Designing an antibody Fv against a Blautia anti-sigma factor antagonist

The target was an anti-sigma factor antagonist from Blautia, or possibly one domain of it: MCLSIFKHILSGREKMSLKIEKKNEGTKDTVFLTGRLDTTTASELDTFAEKELINTQELVLDFTGLEYISSAGLRVILKMQKLMNVKGTMKLIHVSDIIQDVFDITGFADILSIE

The starting Fv was: VH: QVQLVQSGAEVKKPGSSVKVSCKASGYNFTLSETSWVRQAPGQGLEYLGYIWPIIEEINYNEKFKGRVTITADKSTSTAYMELSSLRSEDTAVYYCARDNLKTGADFGFDVWGQGTMVTVSS VL: DVVMTQSPLSLPVTLGQPASISCRSSQSLVTGNGNTLLNWFQQRPGQSPRRLIYKVSNRASGVPDRFSGSGSGTDFTLKISRVEAEDVGVYYCMQSRQYPLTFGQGTKLEIK

The site considered here was mostly helical. One stretch of the target, from R75 to T89, presented basic residues (R75, K79, K82, K87) among L78, N85, V86 and G88. Another, from D104 to S113, mixed hydrophobic residues (I105, F108, I111) with small and acidic ones. Target Q57, in a separate loop, also belonged to the site.

All structures and binding changes described here were computed, and none was measured in the lab. Residues are numbered sequentially along each chain, without an antibody numbering scheme. Each mutant was made from the current lead, meaning the best design up to that point, and compared with it. The starting Fv could not be placed reliably on the target, so its contacts were unknown.

Mutant 1 combined heavy-chain I54D in CDR-H2 with heavy-chain T103V in CDR-H3. Neither original residue had a known partner on the target. The pair was computed to be unfavorable and was dropped. The binding mode remained uncertain. One substitution put a charge in place of a hydrocarbon side chain and the other replaced a hydroxyl with a methyl, and either could have been responsible.

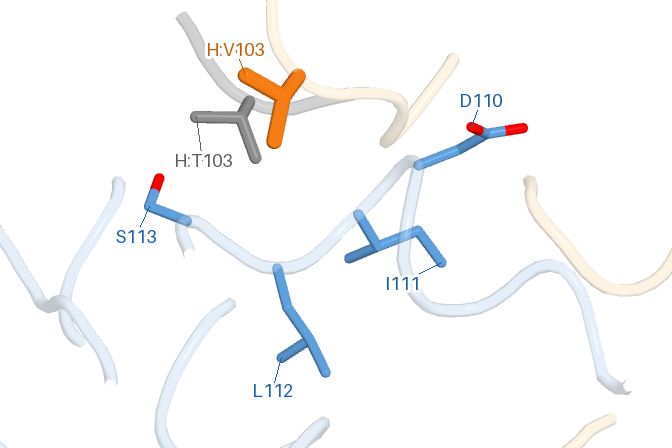
Heavy-chain T103V is shown with the old side chain in gray, the new one in orange, and target D110, I111, L112 and S113 in blue. In every panel, a dashed line is a polar contact in that particular model; some don't hold up in repeat predictions, and the text doesn't count them.

Mutant 2 changed two CDR-H2 residues of unknown role, through heavy-chain Y50E and I55A. The modelled interface deteriorated, leaving the starting Fv as the current lead. No dependable contacts emerged. Both substitutions reduced the nonpolar surface of the loop, which may have cost packing, although the added negative charge was another possible cause.

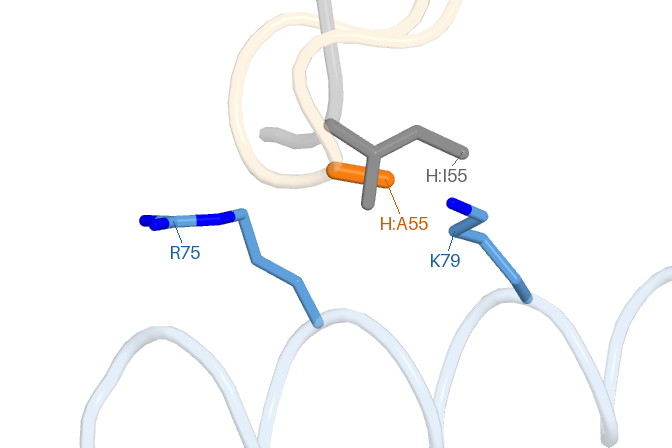
Heavy-chain I55A is shown with target R75 and K79.

Mutant 3 carried heavy-chain Y50I alone, exchanging the same CDR-H2 tyrosine for a branched aliphatic residue. This was computed to be unfavorable and was not kept. The Fv still had no settled position. Since isoleucine preserved hydrophobic character, the result suggested that the position needed something more specific to tyrosine, such as its ring, reach or hydroxyl.

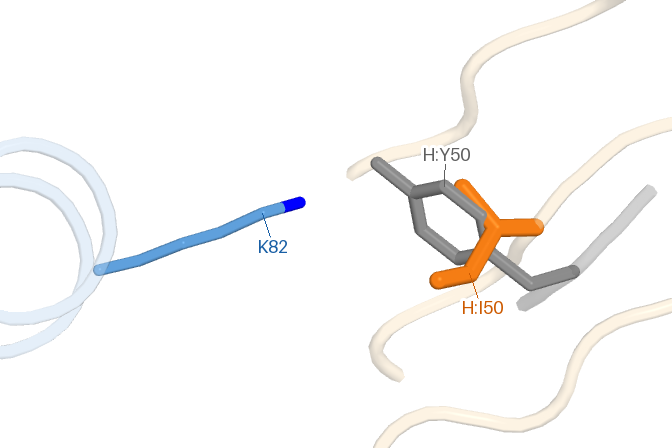
Heavy-chain Y50I is shown with target K82.

Mutant 4 introduced light-chain N33L in CDR-L1, where the asparagine's partners were undetermined. The modelled interface deteriorated, and asparagine stayed. The leucine could not be assigned contacts either. It is close to asparagine in size but has no side-chain hydrogen-bonding groups, so loss of the amide was a plausible explanation.

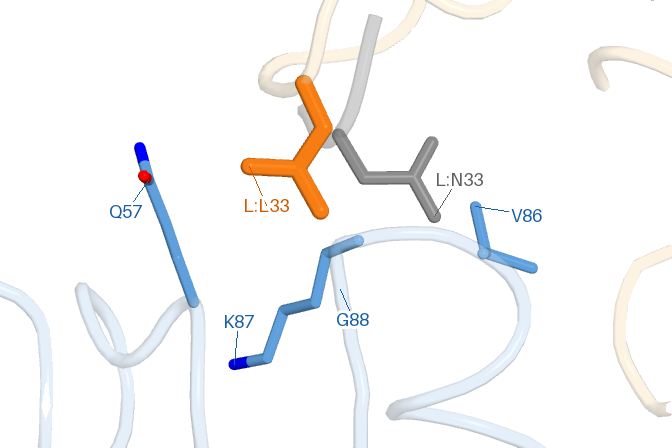
Light-chain N33L is shown with target Q57, V86, K87 and G88, with the old binder laid onto the new pose.

Mutant 5 replaced a small polar CDR-L1 residue, also without known contacts, through light-chain T31W. The substitution was computed to be unfavorable and was discarded. The complex was too uncertain to show why, though a bulky indole may have been hard to accommodate in place of threonine.

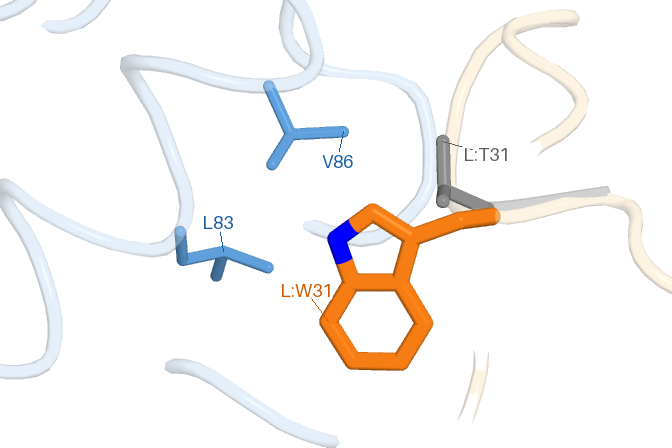
Light-chain T31W is shown with target L83 and V86, with the old binder superposed on the new pose.

Mutant 6 put an aromatic ring in place of the CDR-L1 asparagine, as light-chain N33Y. Relative to the current lead, the modelled interface deteriorated, so the substitution was left behind. No trustworthy pose resulted. Tyrosine can form hydrogen bonds, but much farther from the backbone than asparagine does. Together with the leucine result, this hinted at a preference for a side chain that was both short and polar.

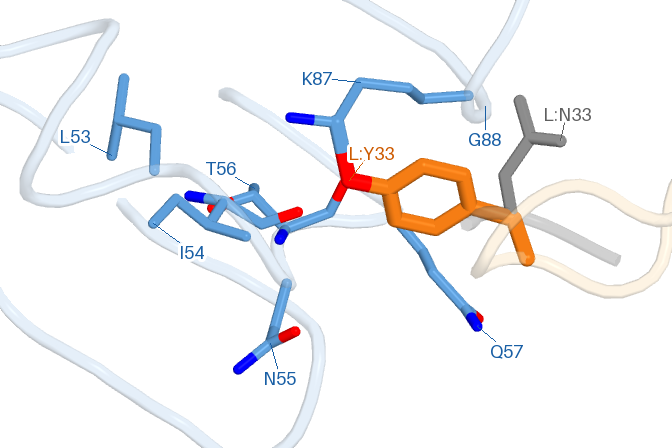
Light-chain N33Y is shown with target L53 through Q57, K87 and G88, with the old binder overlaid on the new pose.

Mutant 7 paired heavy-chain I55Y in CDR-H2 with heavy-chain K102R in CDR-H3. What the isoleucine and lysine touched was unknown. The combination was computed to be unfavorable, and neither substitution was retained. Placement on the target stayed ambiguous. Net charge was unchanged, so the size or shape of either new side chain was a more likely cause.

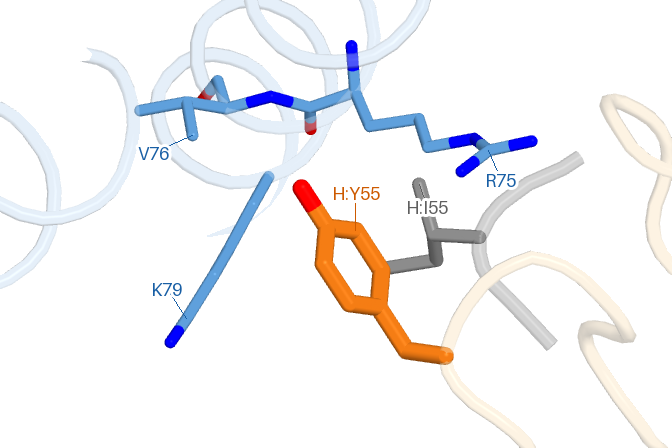
Heavy-chain I55Y is shown with target R75, V76 and K79.

Mutant 8 altered two charged residues with no established partners, through heavy-chain E57L in CDR-H2 and light-chain R97E in CDR-L3. The modelled interface was essentially unchanged, and the starting Fv remained the current lead. With neither design reliably docked, this said little about the two positions. The substitutions might each have been neutral, or their effects might have cancelled.

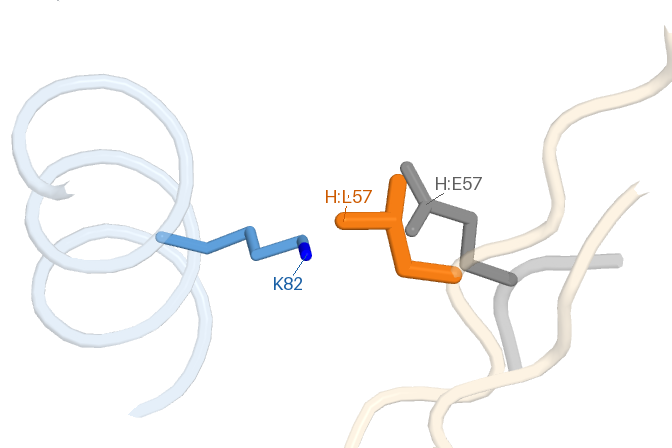
Heavy-chain E57L is shown with target K82.

Mutant 9 joined heavy-chain W52I in CDR-H2 to light-chain G32Y in CDR-L1, both at positions whose contacts were unresolved. The modelled interface deteriorated and the pair was set aside. There was no credible pose to interpret. On general grounds, losing tryptophan's broad face could have reduced packing, while replacing glycine could have restricted the shape of its loop.

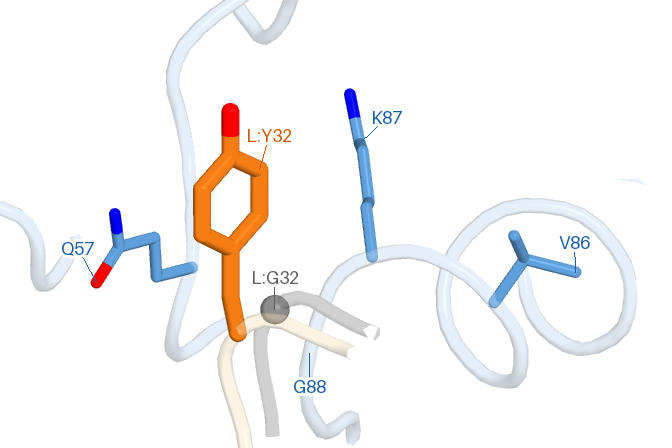
Light-chain G32Y is shown with target Q57, V86, K87 and G88.

Mutant 10 contained heavy-chain F107I in CDR-H3 and light-chain N33R in CDR-L1, with no contacts assigned to either old residue. It was computed to be unfavorable, so the current lead stood. The orientation of the Fv remained doubtful. Arginine's length fitted the idea that light-chain position 33 preferred a short polar residue, but the loss of the heavy-chain phenylalanine could equally have mattered.

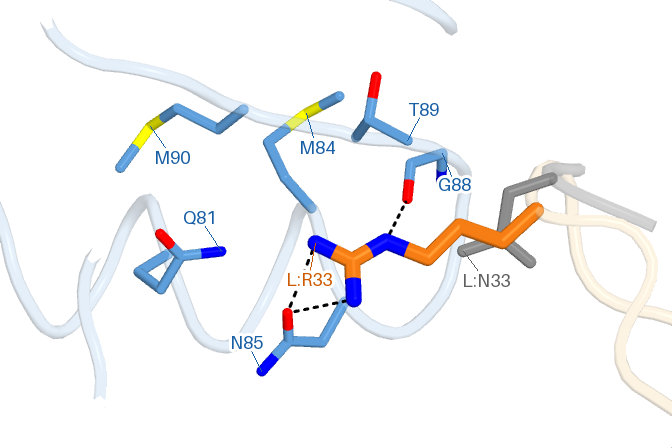
Light-chain N33R is shown with target Q81, M84, N85, G88, T89 and M90.

Mutant 11 combined heavy-chain N28R in CDR-H1 with heavy-chain L101I in CDR-H3. Neither old residue had a known partner. The modelled interface improved, and this mutant became the current lead. The Fv now adopted an interpretable pose, in which heavy-chain R28 grazed target T106 and G107, and heavy-chain I101 made marginal contact with target N85 and I111. Arginine's longer reach may have helped, or isoleucine's branching near the backbone may have shaped CDR-H3. Such light contacts did not fully explain the gain, and neither substitution could be credited alone.

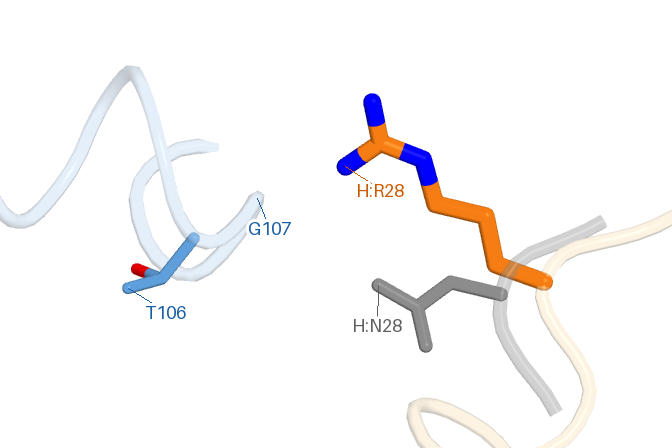
Heavy-chain N28R is shown with target T106 and G107.

Mutant 12 added heavy-chain L31F in CDR-H1 and heavy-chain E57D in CDR-H2. In the current lead, the leucine rested against target G107, F108 and I111, and the glutamate formed a salt bridge with target K82. These substitutions were computed to be unfavorable and were dropped. The mutant no longer had a reliable pose. Phenylalanine may have been too large for the hydrophobic patch, or aspartate, shorter than glutamate by a methylene, may have reached the lysine poorly.

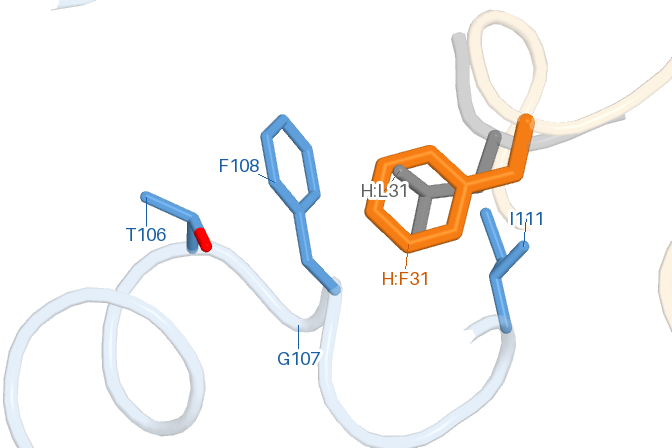
Heavy-chain L31F is shown with target T106, G107, F108 and I111.

Mutant 13 trimmed two side chains, through heavy-chain I54V in CDR-H2 and heavy-chain T103S in CDR-H3. The isoleucine had packed against target L78 and F108. The threonine had shared a backbone hydrogen bond with target D110, hydrogen-bonded to the backbone of target I111 and leaned on target S113. The pair was computed to be favorable, and both were carried forward. Heavy-chain V54 kept the same hydrophobic partners, whereas heavy-chain S103 only brushed target D110, so the contacts offered no clear reason for the improvement. Unlike mutant 1, this one kept heavy-chain position 54 nonpolar and retained a hydroxyl at 103. Preserving that chemistry with less bulk may have eased the fit.

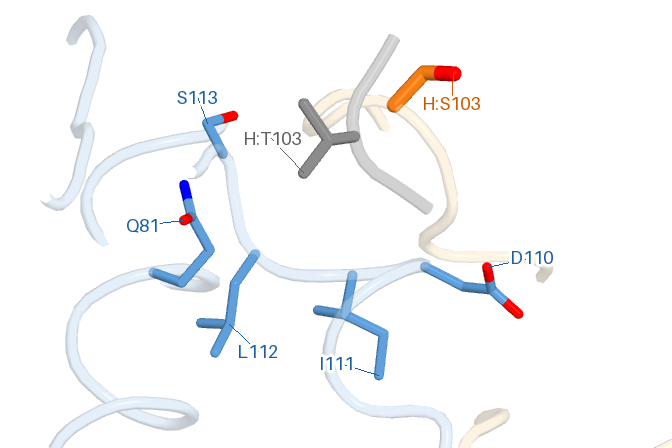
Heavy-chain T103S is shown with target Q81 and D110 through S113.

Mutant 14 carried only heavy-chain D99Q, near the start of CDR-H3, where the aspartate had made no consistent contact with the target. The modelled interface improved, and the substitution joined the current lead. Glutamine made no consistent contact either, so the benefit, although attributable to this one substitution, was presumably indirect. Replacing a carboxylate with a longer neutral amide might have changed the conformation or electrostatics of the loop.

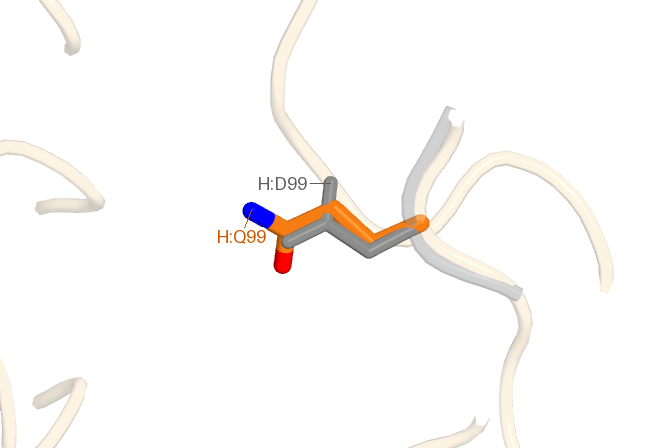
Heavy-chain D99Q is shown, with no target residue close enough to be drawn.

Mutant 15 brought together heavy-chain E56D in CDR-H2 and light-chain A60D in CDR-L2. The glutamate had just reached target R75, while the alanine had no persistent partner on the target. The result was computed to be favorable, making this the current lead. Heavy-chain D56 still only skimmed target R75, and light-chain D60 gained no steady contact. The extra negative charge might have complemented the basic helix at long range, but the contacts neither explained the result nor separated the substitutions.

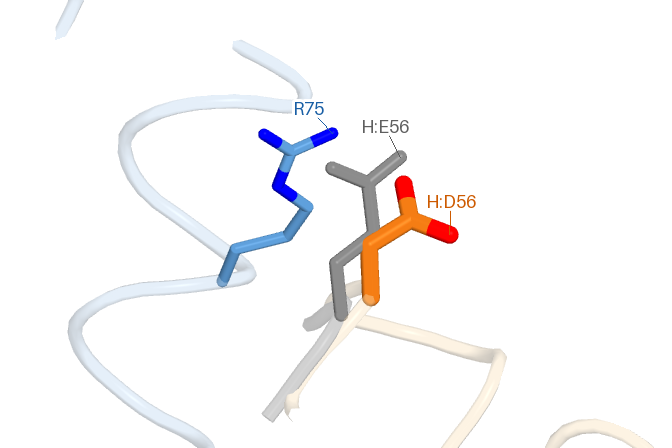
Heavy-chain E56D is shown with target R75.

Mutant 16 paired heavy-chain E33D in CDR-H1 with heavy-chain D106Y in CDR-H3. The glutamate had formed a salt bridge with target K82, and the aspartate had no regular target contact. The modelled interface deteriorated, and neither substitution was kept. Heavy-chain D33 preserved the salt bridge, heavy-chain Y106 lay against target N85, and heavy-chain W52 gained contact with target I111. However, light-chain T31 lost its packing against target V86, light-chain G32 lost its backbone hydrogen bond to that valine, and light-chain N33 lost its bond to the backbone of target N85. The shorter acid or the added ring may have shifted the Fv, gaining heavy-chain contacts at the expense of CDR-L1.

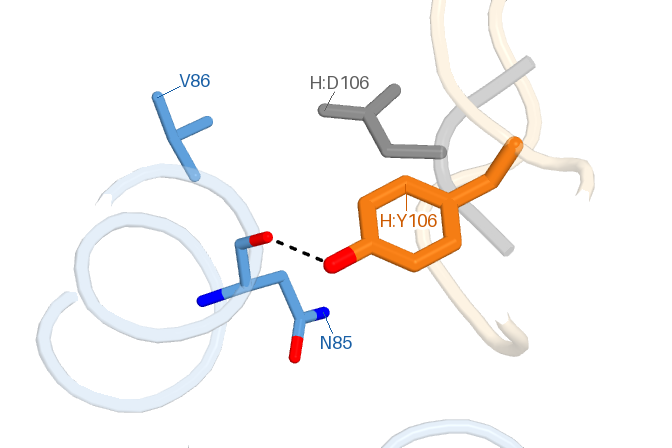
Heavy-chain D106Y is shown with target N85 and V86.

The best design overall was mutant 15, carrying heavy-chain N28R, I54V, E56D, D99Q, L101I and T103S, plus light-chain A60D. Its modelled interface was greatly improved over the start, although predicted with only moderate confidence.

Its sequence was: VH: QVQLVQSGAEVKKPGSSVKVSCKASGYRFTLSETSWVRQAPGQGLEYLGYIWPVIDEINYNEKFKGRVTITADKSTSTAYMELSSLRSEDTAVYYCARQNIKSGADFGFDVWGQGTMVTVSS VL: DVVMTQSPLSLPVTLGQPASISCRSSQSLVTGNGNTLLNWFQQRPGQSPRRLIYKVSNRDSGVPDRFSGSGSGTDFTLKISRVEAEDVGVYYCMQSRQYPLTFGQGTKLEIK

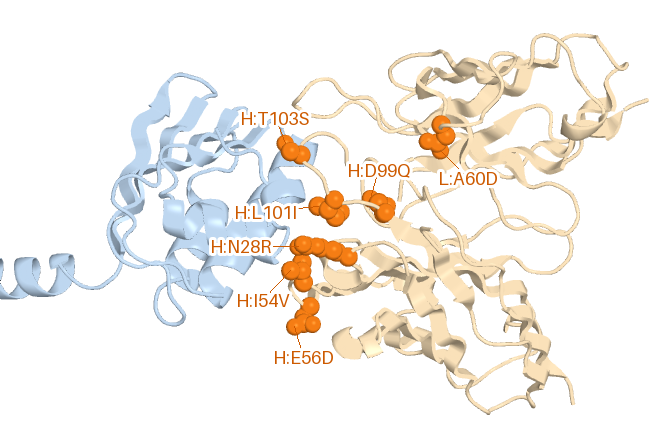
The whole final complex is shown with the target in pale blue, the binder in pale orange, and side chains that differ from the start as orange spheres.

For this target, the predictions favored surrounding target K82 with acidic and aromatic residues. In the final model, heavy-chain E33 and E57 formed salt bridges with it, heavy-chain Y50 hydrogen-bonded to it, and heavy-chain W52 and I101 packed alongside. The nearby nonpolar surface was matched by modest aliphatic side chains: heavy-chain L31 against target G107, F108 and I111, heavy-chain V54 against target L78 and F108, and heavy-chain I55 against target R75, L78 and K79.

Around that core, the favored design engaged the target's backbone. The long side chain of heavy-chain R28 sat by target I105 and T106, with hydrogen bonds to their main chain, while the small heavy-chain S103 shared a backbone hydrogen bond with target I111. Compact residues suited CDR-L1, where light-chain G32 bonded to the backbone of target V86 and light-chain N33 to that of target N85 and G88. Light-chain T31 and R97 also packed against target V86. Away from direct contact, glutamine was preferred to aspartate at heavy-chain position 99.

The single substitutions argued against isoleucine at heavy-chain position 50, tryptophan at light-chain position 31, and leucine or tyrosine at light-chain position 33. With less certainty, because they came in pairs, other substitutions argued against shortening the glutamates around target K82, putting a charge at heavy-chain position 54, or adding aromatic bulk at heavy-chain positions 31 and 55. The predictions also appeared to favor keeping the CDR-L1 hydrogen bonds over gaining extra heavy-chain packing.